# Fitting a helical minibinder to a ferredoxin loop

A phenylalanine on a surface loop is the landmark of this site on the non-heme iron oxygenase ferredoxin subunit of Maribrevibacterium harenarium. A 93-residue minibinder lays two helices against it. Every structure here is predicted, and every outcome is a computed assessment of that interface, with nothing measured.

Target sequence: MLIVKIYRHFGKTIKGGYLSDWIPICPLADIPLVGAKRFDHKGESYAIFRQSETALFATSGYCTHQRVHLADGEFDGDIITCPKHQGSFAVKSGCALGAPVFKDLQTFAVKLEDGMVYVKLPL

Starting binder: SILDEDEIVTRDQANEVLERAHDFVMENISDPEVRKRMQRVLTKVFTISKAHPGGMLAREMLEHMRAAMKEEGVLNEEYMEKFAEIMAEVLNQ

Predicted complex (target, then binder):
Amino acid sequence: MLIVKIYRHFGKTIKGGYLSDWIPICPLADIPLVGAKRFDHKGESYAIFRQSETALFATSGYCTHQRVHLADGEFDGDIITCPKHQGSFAVKSGCALGAPVFKDLQTFAVKLEDGMVYVKLPL
Amino acid sequence: SILDEDEIVTRDQANEVLERAHDFVMENISDPEVRKRMQRVLTKVFTISKAHPGGMLAREMLEHMRAAMKEEGVLNEEYMEKFAEIMAEVLNQ
Repeated sequence: MLIVKIYRHFGKTIKGGYLSDWIPICPLADIPLVGAKRFDHKGESYAIFRQSETALFATSGYCTHQRVHLADGEFDGDIITCPKHQGSFAVKSGCALGAPVFKDLQTFAVKLEDGMVYVKLPL
Repeated sequence: SILDEDEIVTRDQANEVLERAHDFVMENISDPEVRKRMQRVLTKVFTISKAHPGGMLAREMLEHMRAAMKEEGVLNEEYMEKFAEIMAEVLNQ
């Protein structure tokens, strides 16, 4: 399939043919230091975590154990803990840390440009 | 289901076995301390499974479960039988 056709169809048919782009999310100031913020894009939900003044990480928004949003959990700067059943993930890698979660989060590239946070998401 | 102990359990299948084992623990074990220890058992096996990207034999995974249960002081052959049943179901999907 030509790249132009994949781009116009947003690459939804096969993995590895999908296009992605930097999507503006919010000003950096909107994300609490050592905190999290939910954001949605094209019907999917995500979380962004602020480890420090400029260190940011983005993941899929829902816990892999149950449909509970991770932005509502407790973040310590490295580990996000789900509010319902205490499943924990390392936000940098998306790694599940054990019971009750055994499936990793998907992670996404983040950049900060002129005070605005961008996340690289599928089109 | 009859478990083939020489069958490879992929990492994805191991994750599903661990999820179902966790559900069994939370639904069938009433003692909070035993539940907590069993969660540590499943986390230990999860850590081992992640270290084997090509998967492991079904008997190896069951033996890791048994060893972890013994270490935590919660070894129970009825639980081991249930985990083997879960594994057989996952492998036969």

In the starting model, binder L18, E19 and H22 on helix 1 and L42 and F46 on helix 2 surround that phenylalanine, target F102. Binder N15, T43 and K50 hydrogen-bond to the target backbone at F102, A99 and A96, respectively, while E19 pairs with target K103. Each variant is built on the best design so far, the baseline, and compared with it.

## 1. E19V + Q39I + L42I

E19V + Q39I + L42I ranks far lower, with no reliable placement on the target. Valine cannot keep E19's salt bridge to target K103, and the isoleucines alter side chains lying against target A99 and F102. All three newcomers are β-branched, which may also strain the helices.

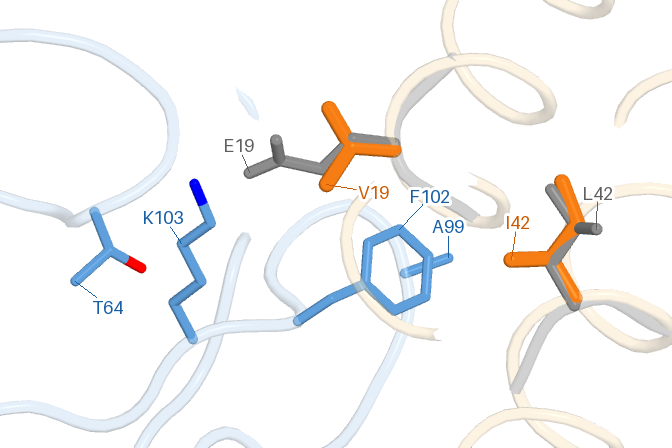
E19V and L42I overlaid on the baseline pose near target T64, A99, F102 and K103, with old side chains gray, new ones orange and target residues blue. Dashes in these pictures mark polar contacts in a single prediction; the text counts only contacts that most of the models share.

## 2. L18A + F46P

With L18A + F46P, the design ranks far lower and its docking is uncertain. Both original side chains touch target F102, and F46 also covers target A96 and G98. Alanine probably leaves a gap, while proline is likely to distort helix 2.

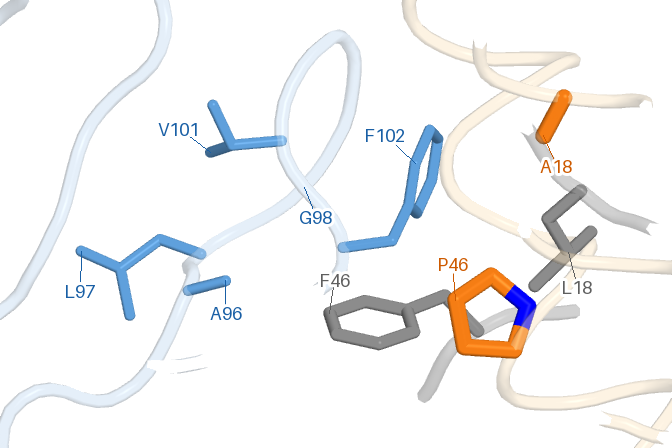
F46P and L18A beside target A96, G98 and F102.

## 3. H22Y + Q39E + F46L

H22Y + Q39E + F46L ranks higher and becomes the baseline. Tyrosine keeps the histidine's contacts with target P100 and F102 and extends to H65 and A99. E39 still lies against target A99, while L46 retains only F102. Elsewhere, binder N15 gains packing against target F102 as E19 loses it, and E16 pairs with target K103. The broader ring at 22 is a plausible contributor, though the changes are not separated.

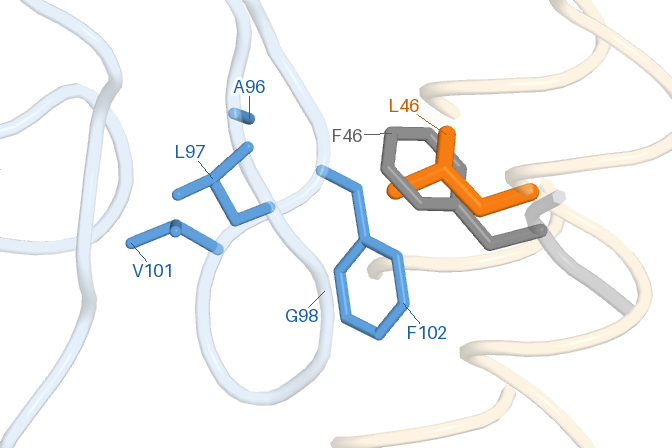
F46L facing target A96, G98 and F102.

## 4. E19W + K50H + L57K

The variant E19W + K50H + L57K ranks lower. In the current baseline, E19 hydrogen-bonds to target H65 and pairs with K103, while binder K50 pairs with target D104. W19 instead rests against target F102 and K103, and H50 against C95; loop position 57 stays off the target. Binder L46 picks up target L97, but N15's packing and E16's salt bridge disappear. The new packing apparently cannot repay three lost charge pairs.

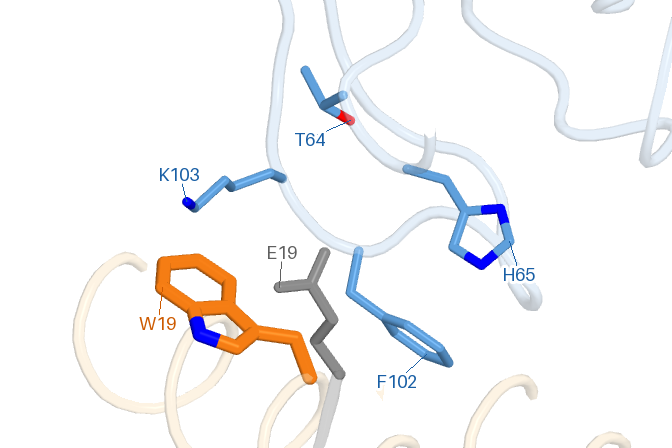
E19W among target T64, H65, F102 and K103.

## 5. R37K + K50H + L57K

R37K + K50H + L57K ranks higher, and all three changes carry forward. Neither position 37 on helix 2 nor 57 holds a lasting target contact, and H50 only grazes target C95, A96 and D104. Binder R11 takes over the salt bridge to D104, and N15 adds contact with target K103. Two changes are shared with variant 4, suggesting that E19W was the liability there, although R37K could also matter.

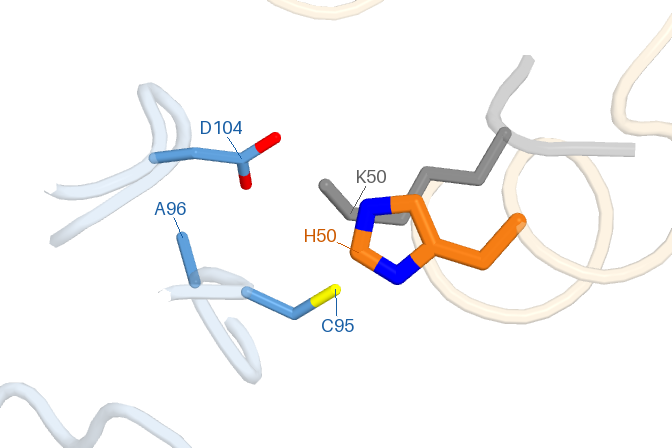
K50H beside target C95, A96 and D104.

## 6. R11E + E16K + E19K

Reversing three helix 1 charges with R11E + E16K + E19K ranks far lower and yields no trustworthy complex. In the baseline, R11 pairs with target D104, and both glutamates with target K103. Each attraction would become a repulsion in that pose, a likely reason for the drop.

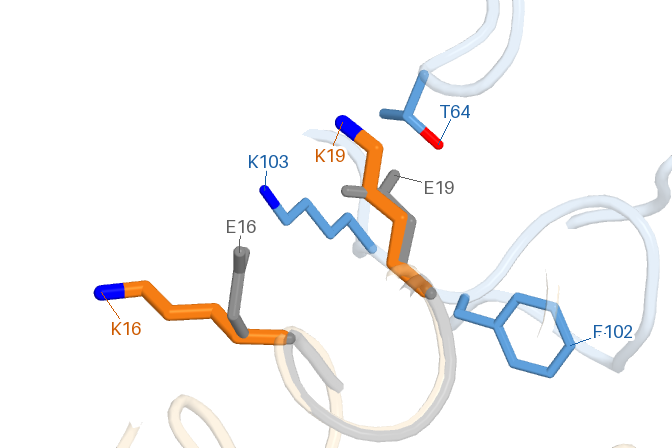
E19K and E16K overlaid on the baseline pose near target T64, F102 and K103.

## 7. E19K + L46N

E19K + L46N ranks far lower. K19 loses the salt bridge and merely brushes target F102 and K103. N46 keeps contact with target F102, gives up L97 and hydrogen-bonds to the A96 backbone, while binder H50 settles against target C95. These gains seem too small to offset a positive charge near K103 and a polar amide beside the phenyl ring.

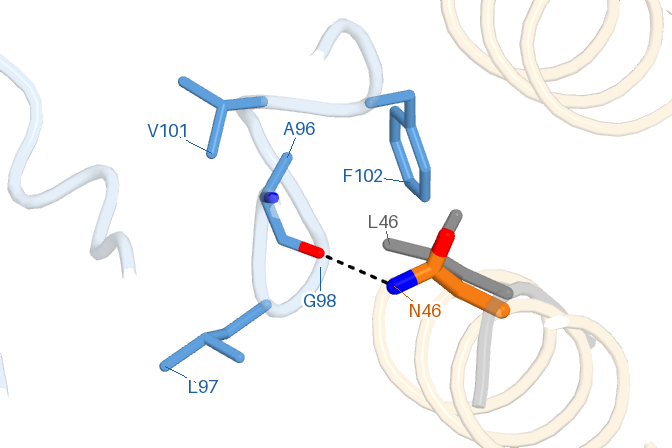
L46N alongside target A96, L97 and F102.

## 8. R11H + L18I + E39R

Combining R11H + L18I + E39R ranks far lower, leaving the binder's position unresolved. Histidine is shorter than arginine and mostly neutral, so it is unlikely to sustain the bridge to target D104. The other changes reshape a contact with target F102 and reverse the charge beside A99; any of the three could contribute.

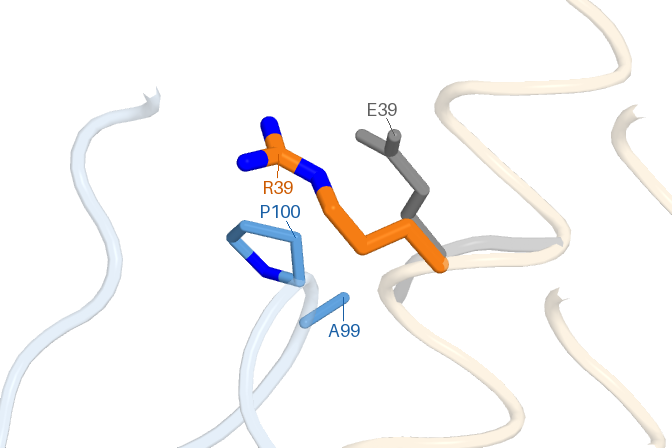
E39R overlaid on the baseline pose beside target A99 and P100.

## 9. E16G + H50W

The pair E16G + H50W ranks far lower, without a dependable docking. Glycine removes a partner of target K103 and may loosen helix 1. Tryptophan may be too bulky where histidine only skims target C95, A96 and D104.

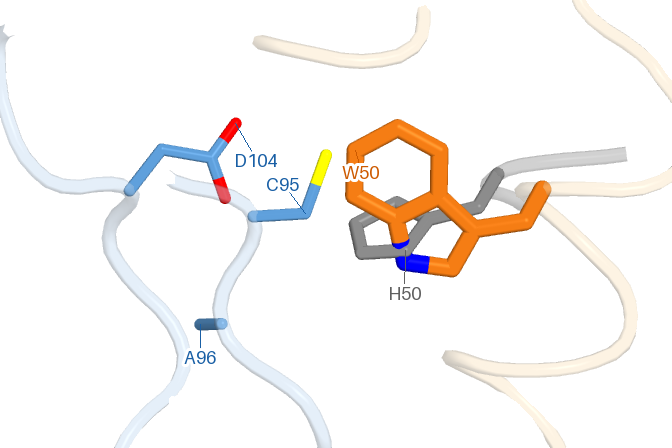
H50W near target C95, A96 and D104.

## 10. R11I + E19F + E39W

R11I + E19F + E39W ranks far lower, and no convincing complex emerges. Hydrophobic side chains cannot replace the salt bridges from R11 to target D104 and from E19 to target K103. A large indole beside target A99 might compound the loss.

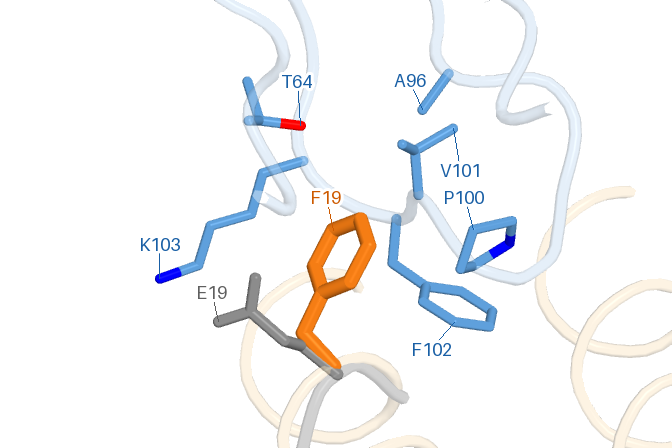
E19F overlaid on the baseline pose near target T64, F102 and K103.

## 11. N15I + E16Y + L42I

With N15I + E16Y + L42I, the binder ranks far lower and cannot be placed reliably. The changes remove the amide that bonds to the target F102 backbone and a carboxylate that pairs with K103. They also put two β-branched residues beside F102, where they may fit poorly.

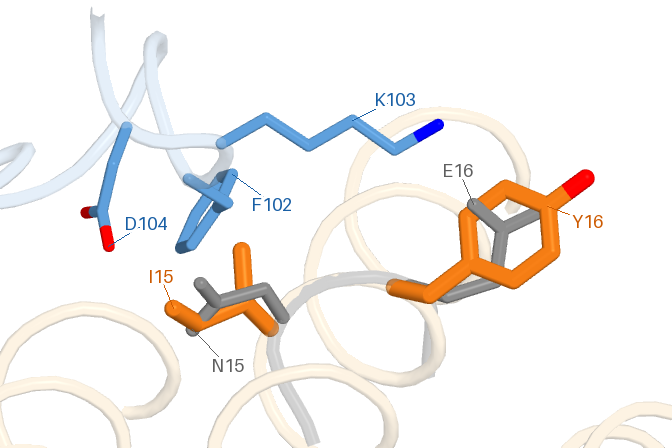
N15I and E16Y overlaid on the baseline pose beside target F102, K103 and D104.

## 12. N15K + E16Y + Y22I

N15K + E16Y + Y22I ranks far lower, its binding mode uncertain. Isoleucine probably cannot span target H65, A99, P100 and F102 as tyrosine does. Meanwhile, target K103 would lose an acidic partner and acquire a positive neighbor.

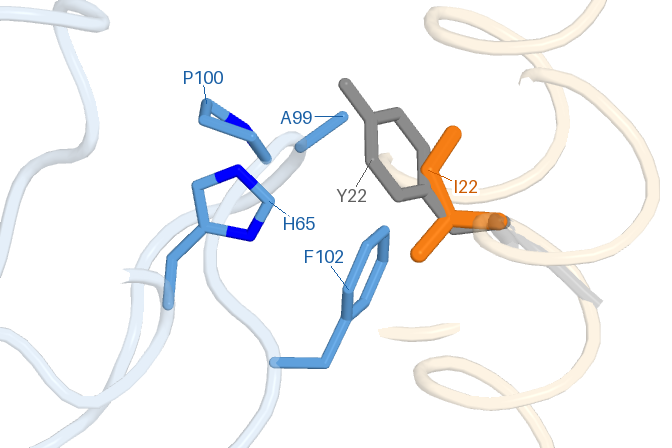
Y22I overlaid on the baseline pose among target H65, A99, P100 and F102.

## 13. E39T + H50R

On helix 2, E39T + H50R ranks far lower. Yet T39 still touches target A99, and R50 meets target C95, hydrogen-bonds to the A96 backbone and pairs with D104. The contacts look richer and do not explain the result.

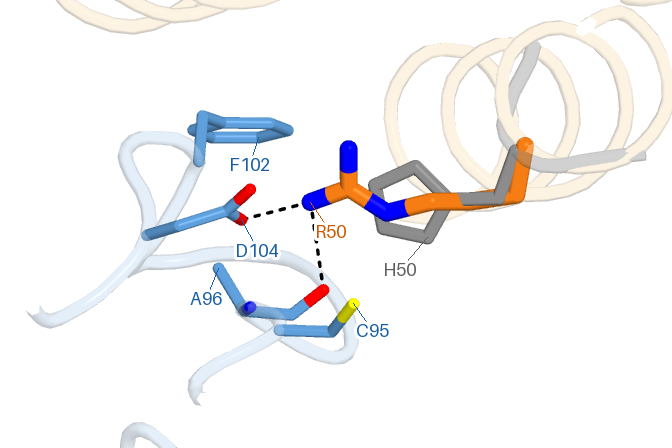
H50R with target C95, A96, F102 and D104.

## 14. N15F + E19K + L46M

The variant N15F + E19K + L46M ranks far lower. F15 still touches target F102 and K103 but lacks the backbone hydrogen bond. K19 leaves target K103 for H65, and M46 trades target L97 for G98 while keeping F102. Binder R11 and E16 also lose their salt bridges, so the collapse of the charge network is a likely cause.

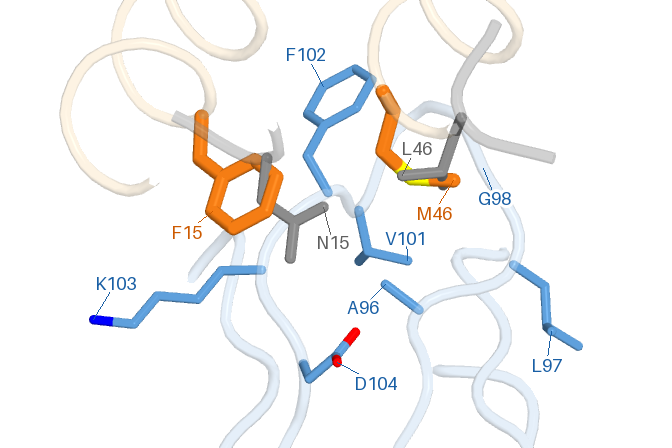
L46M and N15F around target L97, G98, F102 and K103.

## 15. E16N + L42K

E16N + L42K ranks far lower and gives no credible pose. Asparagine neutralizes a partner of target K103, and lysine puts a charge where leucine lies against target F102. Burying that charge would probably be costly.

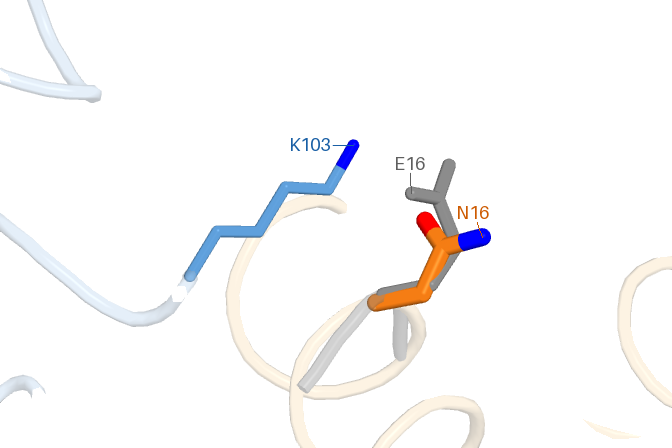
E16N overlaid on the baseline pose beside target K103.

## 16. N15A + F24W

N15A + F24W ranks higher and is adopted as the baseline. Alanine gives up the backbone hydrogen bond but stays against target F102 and K103. Binder E16 adds packing with K103, while E19 touches target H65 and binder D23 hydrogen-bonds to it. A smaller residue at 15 may let helix 1 seat better. Position 24, on the same helix, has no persistent target contact before or after, though an indirect effect is possible.

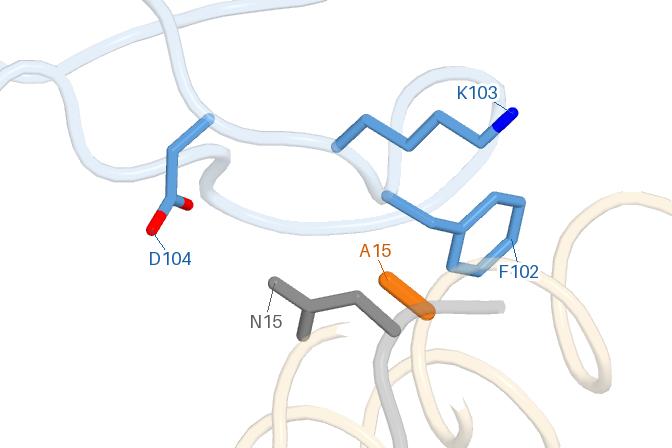
N15A beside target F102, K103 and D104.

## 17. E16N + E39D + L46F

E16N + E39D + L46F ranks lower, so the baseline stands. N16 replaces packing and a salt bridge with a hydrogen bond to target K103, and D39 stays against target A99. F46 reaches target A96 and G98 as well as F102. Binder H50 now hydrogen-bonds to target D104, but R11 loses its bridge there and E19 its packing against K103. Weaker charge pairing may outweigh the wider aromatic contact.

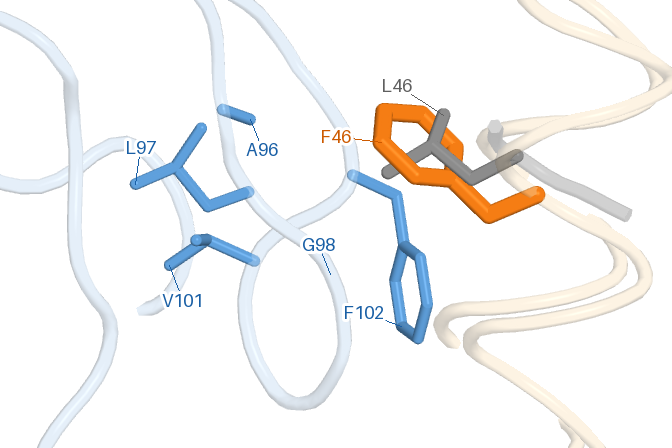
L46F facing target A96, G98 and F102.

## The resulting design

Variant 16 is the best overall, ranking far higher than the start with a confidently predicted interface. It carries N15A + H22Y + F24W + R37K + Q39E + F46L + K50H + L57K.

Final binder: SILDEDEIVTRDQAAEVLERAYDWVMENISDPEVRKKMERVLTKVLTISHAHPGGMKAREMLEHMRAAMKEEGVLNEEYMEKFAEIMAEVLNQ

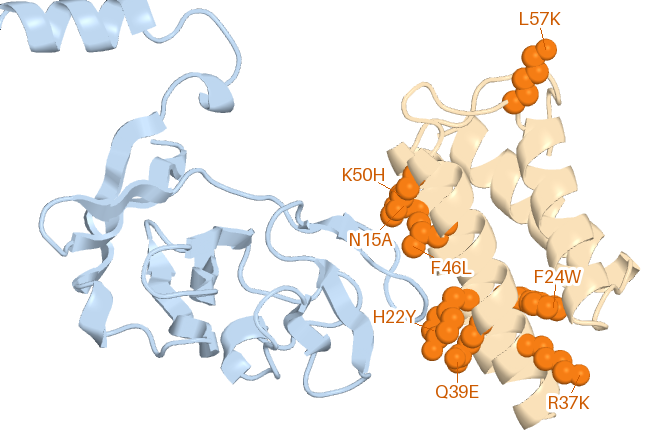
The final complex, with the target pale blue, the binder pale orange and side chains that differ from the start as orange spheres.

## What this target wants

The predictions favor a nonpolar cradle for target F102, built from binder A15, L18, Y22, L42 and L46. Position 15 appears to suit a small residue and can do without its hydrogen bond, while 22 suits an aromatic ring broad enough to reach target H65, A99 and P100. At the rim, binder D23 hydrogen-bonds to target H65 and T43 to the A99 backbone, with binder E39 and H50 resting against target A99 and C95.

They also favor complementary charges along helix 1: glutamates at 16 and 19 for target K103, and arginine at 11 for target D104. Every variant replacing one of these ranks lower, although changes always come in groups, so individual preferences remain inferences.

For predicted binding, avoid positive charges facing K103, polar replacements for the cradle leucines, and proline, glycine or new β-branched residues on the contacting helix faces. Extra contacts alone are a poor guide: the favored designs keep both the packing around F102 and the charge pairs beside it.